# Reshaping a minibinder against a CGNR zinc finger protein

The binder covers a surface of loops and short strands on a CGNR zinc finger domain-containing protein from an unclassified Rhodococcus. A proline, a valine and a tryptophan offer nonpolar surface there, among cysteines, arginines and backbone groups available for hydrogen bonding.

Target sequence: MVKEYARNPAPGLLDDVRTFLNTRTISHDTRGPVDDLTDIASSSQQWHAEFSDVVSCPTGDELPGVRALRDGIRRELGGHHPPGLQDWLDMYPVEAYFDADTATIRHRARGNTCAGNVLAIVVDAVSDGQWRRLRACPGCERVFYDRSPNLSRVWCGMYANGPAGRACGTIAKVAAHRARQRPIR

The binder is a helical protein of 94 residues that meets this surface mainly through helices 4 and 5.

Starting binder sequence: GLLELLEKALAKSEDEEVTLLLEILKKQVEENGELDLEEMADAFEKNFDNPRDVAVRFFRLMVDSGLSYGEDFDELMDKLQKAYDIYMARKAKQ

The two are predicted to dock like this:
Amino acid sequence: MVKEYARNPAPGLLDDVRTFLNTRTISHDTRGPVDDLTDIASSSQQWHAEFSDVVSCPTGDELPGVRALRDGIRRELGGHHPPGLQDWLDMYPVEAYFDADTATIRHRARGNTCAGNVLAIVVDAVSDGQWRRLRACPGCERVFYDRSPNLSRVWCGMYANGPAGRACGTIAKVAAHRARQRPIR
Amino acid sequence: GLLELLEKALAKSEDEEVTLLLEILKKQVEENGELDLEEMADAFEKNFDNPRDVAVRFFRLMVDSGLSYGEDFDELMDKLQKAYDIYMARKAKQ
Repeated sequence: MVKEYARNPAPGLLDDVRTFLNTRTISHDTRGPVDDLTDIASSSQQWHAEFSDVVSCPTGDELPGVRALRDGIRRELGGHHPPGLQDWLDMYPVEAYFDADTATIRHRARGNTCAGNVLAIVVDAVSDGQWRRLRACPGCERVFYDRSPNLSRVWCGMYANGPAGRACGTIAKVAAHRARQRPIR
Repeated sequence: GLLELLEKALAKSEDEEVTLLLEILKKQVEENGELDLEEMADAFEKNFDNPRDVAVRFFRLMVDSGLSYGEDFDELMDKLQKAYDIYMARKAKQ
């Protein structure tokens, strides 16, 4: 269900961060906030259905900090870096290493925590200039990755490529839309 | 049609920049029968310091006003996105 709208994933491990940010969305049915983080983290099987092995499933003790990180780095999406990045790195240290397979400098968590593993991916995305391509849709708050050459995507594009081909924001008016059904070829 | 949608949105708008955008789009439809992507990109460049923010606030207006559905809305959103793509491509060349 959560992955039905992920037609344009972020590259590589950054898609784990996009999925992580999308554990908080706006419900299509109630227009209220939905927070799936605790539910997905309730079992390792559910977590690994959504995330690569790089992002470890948080323990119950980790959850408050992990939620705070999600909500913190989700603010001001579209910028060159998340707000308070240094403060997050002070709390969840990462270390640089050389990835011989790609001949690049990468980052990894110093500890094996969910938040540290997420933050290491975030640091790599900031260094690559890819972080700024994560944006929140103004209609549904879903985080999408802007692949356009000039960073010009404004909304998640679900009206063009979503399951029903509807504009993002039309979901709250489904009843009115159904009452005025249009023929499908 | 699209003109009717734009008129409904104008009646709901209390935002000066969103109102200006809507008036520009309405004039294009009245004069040309359709939206012209290059003229829309020109309007973004000429009239707004932050066209992305104006497009976002327009979208929020449509959602809050119950106007964010139907073929005319889908066409408008598609054209606004394409025009903004043109605007950003122009800015990248400057």

Nothing here is measured in a laboratory: the structures are predictions, and each effect is judged from the computed interface. Every variant is compared with the parent sequence, the best design up to that point.

## Arg60Leu + Asp85Gln

Arg60Leu + Asp85Gln is predicted to destabilize the complex severely. In the parent sequence, Arg60 on helix 4 hydrogen-bonds to the backbone of target Pro138, and Asp85 on helix 5 to target Ser152. The variant cannot be placed reliably, so its contacts are unknown. Leucine's side chain cannot hydrogen-bond and glutamine removes a charge, so either could be responsible. Both are dropped.

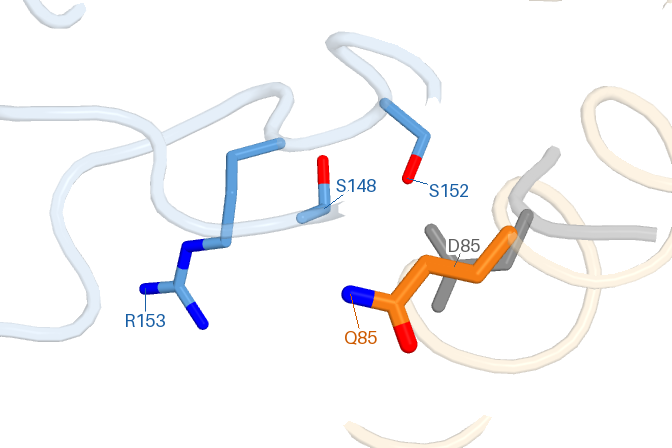
Asp85Gln is shown with the old side chain gray, the new one orange, and target Ser148, Ser152 and Arg153 blue. Dashes in these pictures mark polar contacts in a single prediction; the text counts only contacts that most of the models share.

## Asp74Glu + Gln81Arg

This pair gives a far poorer predicted binder and is discarded. On helix 5, Asp74 only grazes the target, whereas Gln81 hydrogen-bonds to the backbone of target Ser152 and Val154 and lies against Arg153 and Trp155. No dependable binding mode remains. A positive charge beside target Arg153 is a plausible cause, though it is not tested alone.

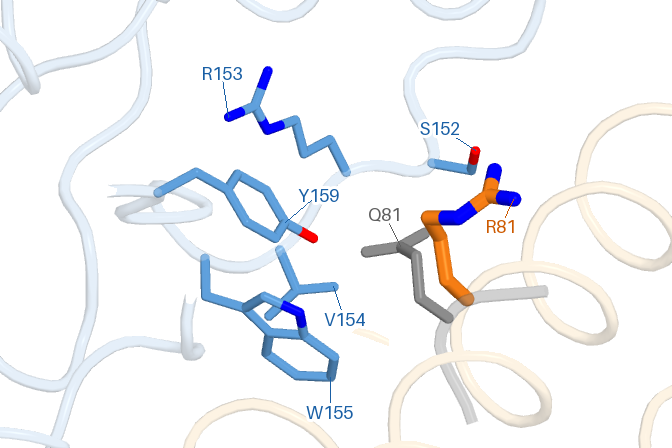
Gln81Arg is shown with target Ser152, Arg153, Val154 and Trp155.

## Arg52Thr + Tyr84Trp

Together these changes are predicted to impair binding greatly. Binder Arg52, on helix 4, rests against target Arg135 and Val154 and hydrogen-bonds to the backbone of Arg153. Binder Tyr84, on helix 5, covers target Ser152 and Val154. Threonine may be too short or tryptophan too bulky, but the variant's placement is too uncertain to tell. Neither is kept.

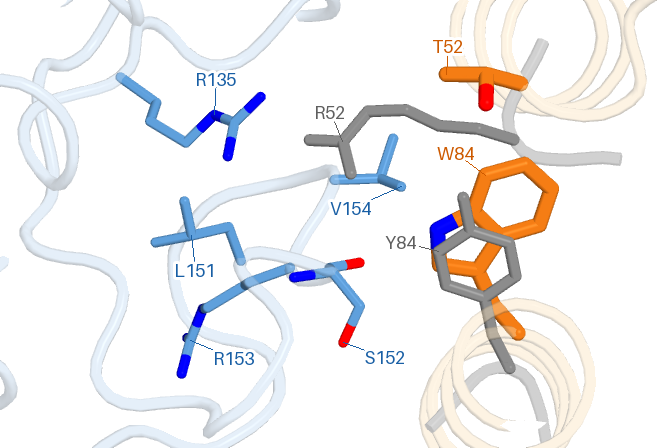
Arg52Thr + Tyr84Trp appears beside target Arg135, Ser152, Arg153 and Val154.

## Asp85Lys + Ala92Glu

The variant is a much poorer predicted binder, and the parent sequence stands. Lysine reverses the charge of the binder residue that bonds to target Ser152, while Ala92, late in helix 5, only brushes target Asn150. Repulsion between lysine and target Arg153 may contribute, although there is no trustworthy model of the new contacts.

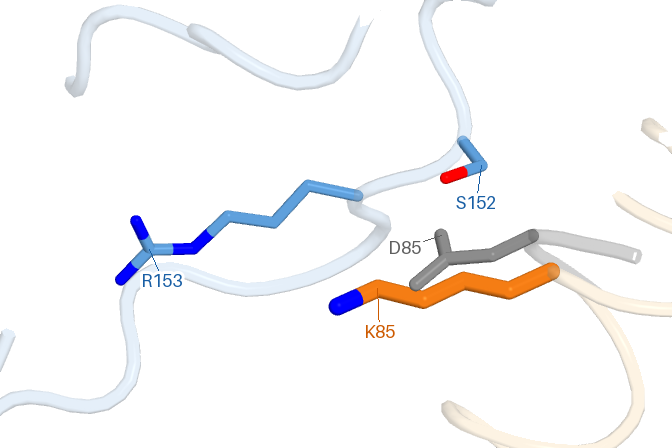
Asp85Lys is drawn with target Ser152 and Arg153.

## Phe59Leu + Asp85Glu

Predicted binding is essentially unchanged by this pair, which is not carried forward. Binder Phe59, on helix 4, touches target Pro138, Gly139, Trp155 and Cys168, and the smaller leucine loses Cys168. Binder Glu85 trades the Ser152 hydrogen bond for a salt bridge with target Arg153. Elsewhere, binder Asp64 pairs with target Arg31, and binder Tyr69 meets target Lys173. Gains and losses may cancel.

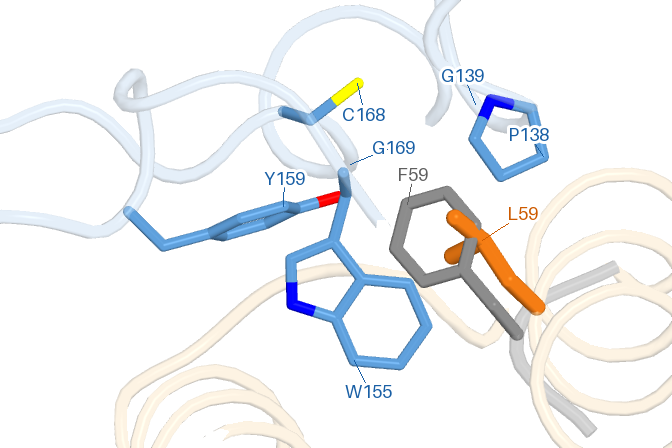
Phe59Leu is shown among target Pro138, Gly139, Trp155 and Cys168.

## Val63Trp

Val63Trp is predicted to stabilize the complex and enters the parent sequence. Valine at this helix 4 position scarcely reaches target Arg31 and Gly169. Tryptophan lies against target His28, Arg31 and Gly139, and its backbone hydrogen-bonds to Arg31. The broad indole ring probably covers surface that valine leaves exposed.

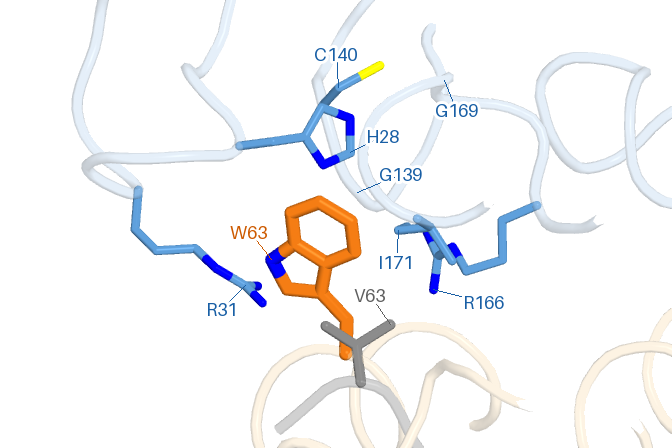
Val63Trp appears with target His28, Arg31, Gly139 and Cys140.

## Arg52Asp

On its own, Arg52Asp is predicted to impair binding severely, and it is rejected. Binder Arg52 sits close to target Arg135, so replacing a like charge with an opposite one looks attractive. Yet the variant finds no convincing position on the target. Arginine's reach to target Val154 and the Arg153 backbone apparently outweighs any repulsion.

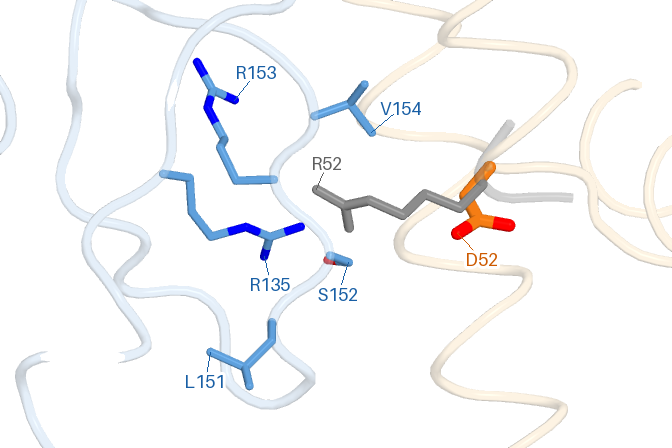
Arg52Asp is drawn beside target Arg135, Arg153 and Val154.

## Leu67Phe + Tyr69Glu

These changes make a better predicted binder, and both are kept. They lie in a binder loop where neither old residue has a persistent target contact in the current parent sequence. Phe67 still has none, Glu69 just grazes target Arg166, and binder Trp63 gains contact with target Cys140. Glutamate may suit the nearby positive charge, but the contacts explain little of the gain.

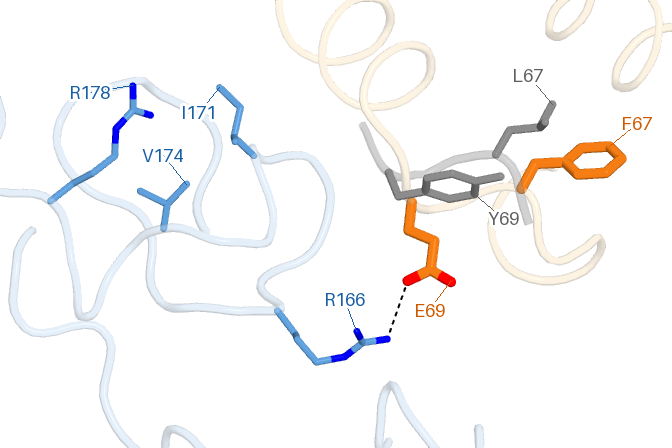
Leu67Phe + Tyr69Glu is shown with target Arg166, Ile171, Val174 and Arg178.

## Phe59Met

Phe59Met leaves predicted binding about where it is, so phenylalanine stays. Methionine keeps the contacts with target Pro138, Trp155 and Cys168 and loses Gly139. As with leucine earlier, this suggests that the patch needs nonpolar bulk more than an aromatic ring.

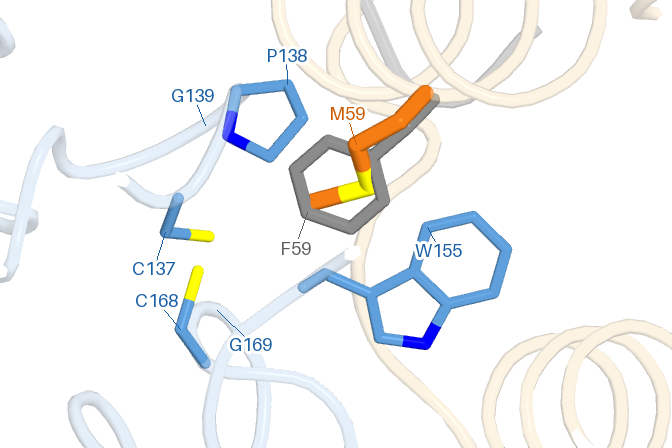
Phe59Met appears among target Pro138, Gly139, Trp155 and Cys168.

## Trp63Val + Lys82Glu

This combination is predicted to destabilize the complex strongly and is dropped. Binder Trp63 now spans target His28, Arg31, Gly139, Cys140 and Cys168, while valine merely skims Arg31. Position 82, on helix 5, has no lasting target contact before or after. Given the effect of Val63Trp alone, losing the indole is the likelier cause, although the charge reversal may contribute.

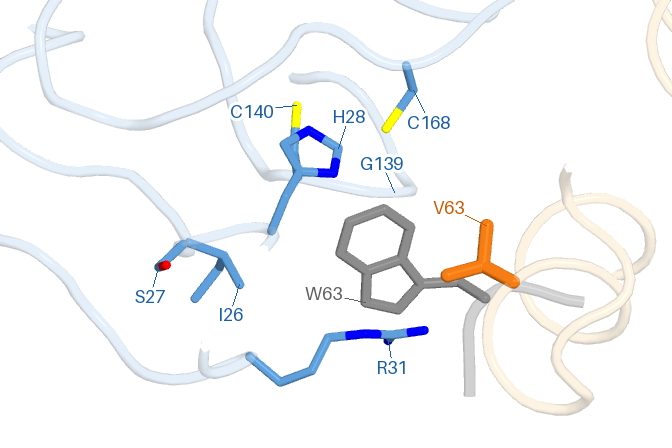
Trp63Val is drawn with target His28, Arg31, Gly139, Cys140 and Cys168.

## Arg52Gly + Gln81Ile

A far poorer predicted binder results from this pair, and the parent sequence is retained. Binder Arg52 and Gln81 both hydrogen-bond to the target backbone between Ser152 and Val154. Neither glycine nor isoleucine has a side chain that can do so, which may explain why no reliable complex emerges.

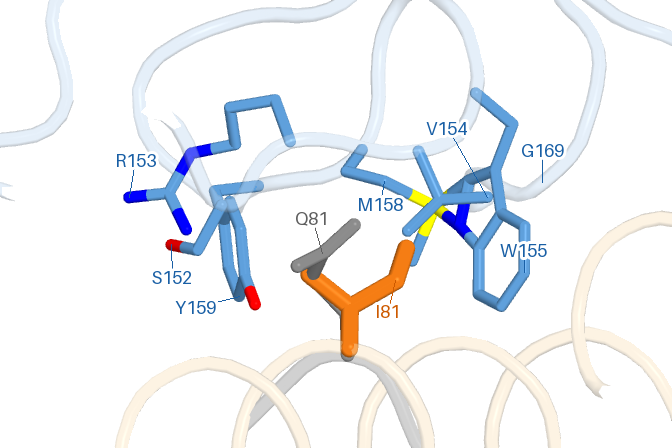
Gln81Ile, with the variant laid onto the earlier design's pose, is shown beside target Ser152, Arg153, Val154 and Trp155.

## Met77Phe

Met77Phe is predicted to impair binding greatly and is not kept. Methionine on helix 5 lies against target Trp155, and phenylalanine additionally reaches target Ala167 and Gly169. However, binder Leu80 loses its packing against Trp155, as does binder Arg60 against target Pro138. The rigid ring seems to gain local contact by disturbing the wider fit.

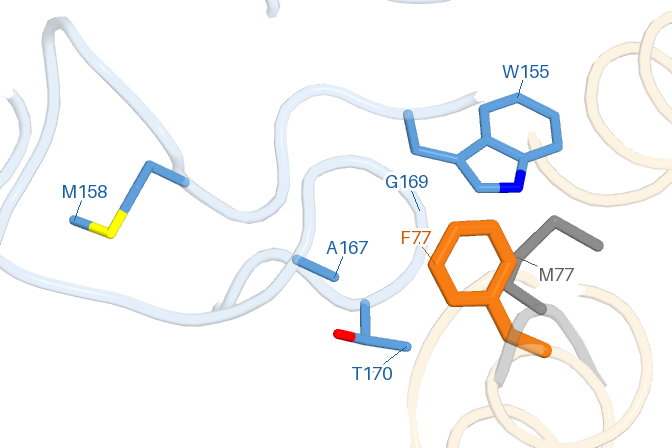
Met77Phe appears with target Trp155, Ala167 and Gly169.

## Met77Gln + Met88Phe

These helix 5 changes are predicted to destabilize the complex severely, so both methionines remain. Binder Met77 touches target Trp155, and binder Met88 touches target Ser152. The replacements' contacts cannot be assigned with confidence. An amide may be poorly accommodated by the tryptophan, or a ring by the serine, but the effects are not separated.

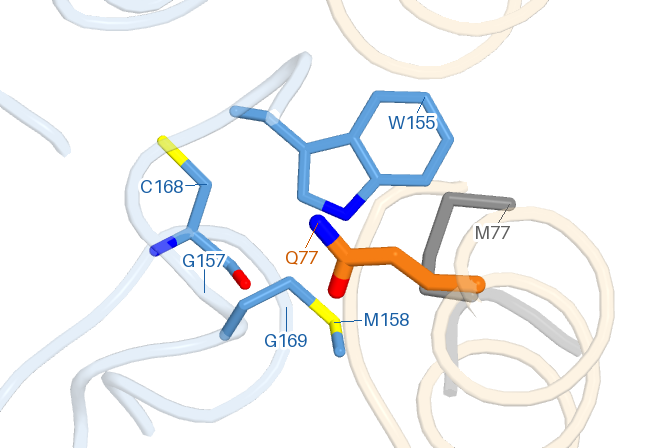
Met77Gln is drawn near target Trp155, Met158 and Cys168.

## Val56Ala + Tyr84Ile

Val56Ala + Tyr84Ile is predicted to improve binding and becomes the parent sequence. On helix 4, alanine preserves valine's contact with target Pro138. Binder Ile84 keeps target Ser152 but gives up Val154, which binder Ala55 now touches. Smaller side chains may let helix 4 settle closer, though neither change can be credited alone.

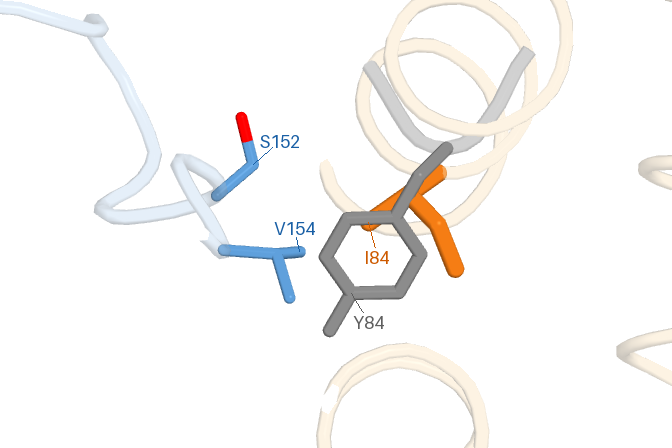
Tyr84Ile is shown with target Ser152 and Val154.

## Met77Ser + Leu80Ile

The pair is predicted to be roughly neutral for binding and is not adopted. Both binder positions still touch target Trp155, although serine loses methionine's contact with target Ala167. Position 77 thus appears to tolerate a small polar residue, at least alongside Ile80, so shape may matter more there than polarity.

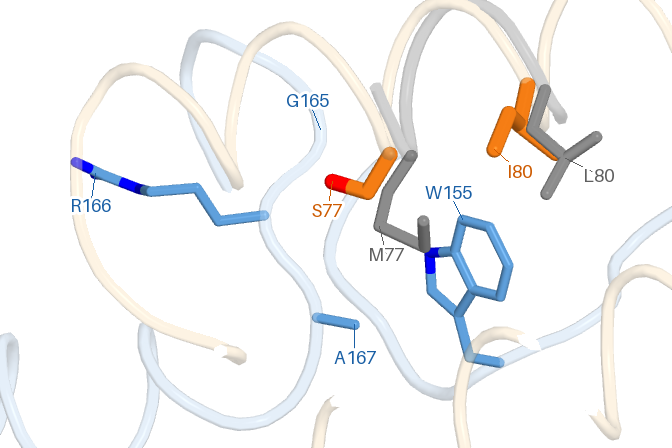
Met77Ser + Leu80Ile appears beside target Trp155 and Ala167.

## The resulting design

The best design carries Val56Ala + Val63Trp + Leu67Phe + Tyr69Glu + Tyr84Ile and is a far better predicted binder than the starting sequence, with a confidently modelled interface.

Final binder sequence: GLLELLEKALAKSEDEEVTLLLEILKKQVEENGELDLEEMADAFEKNFDNPRDVAARFFRLMWDSGFSEGEDFDELMDKLQKAIDIYMARKAKQ

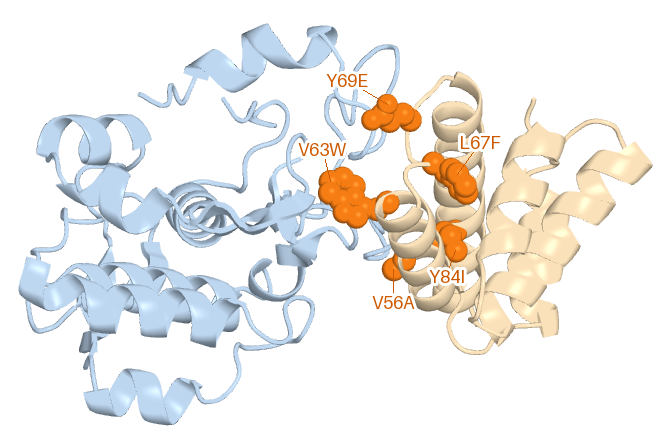
The whole final complex shows the target in pale blue, the binder in pale orange, and side chains that differ from the start as orange spheres.

## What this target wants from a binder

The predictions favor long hydrogen-bonding side chains facing the target backbone from Ser152 to Val154: binder Arg52 and, on evidence from paired changes only, Gln81. They also favor tryptophan at binder position 63, spread over target His28, Arg31 and Gly139, and a sizeable nonpolar residue at 59 against target Pro138 and Trp155.

Binder Ala56 with Ile84, and Phe67 with Glu69, are favored as pairs. Less certainly, the predictions support keeping binder Arg60 for the target's Pro138 backbone and an acidic residue at 85. They disfavor shortening Arg52, even to relieve a like charge, as well as shrinking Trp63 to valine or placing phenylalanine at binder position 77 against target Trp155.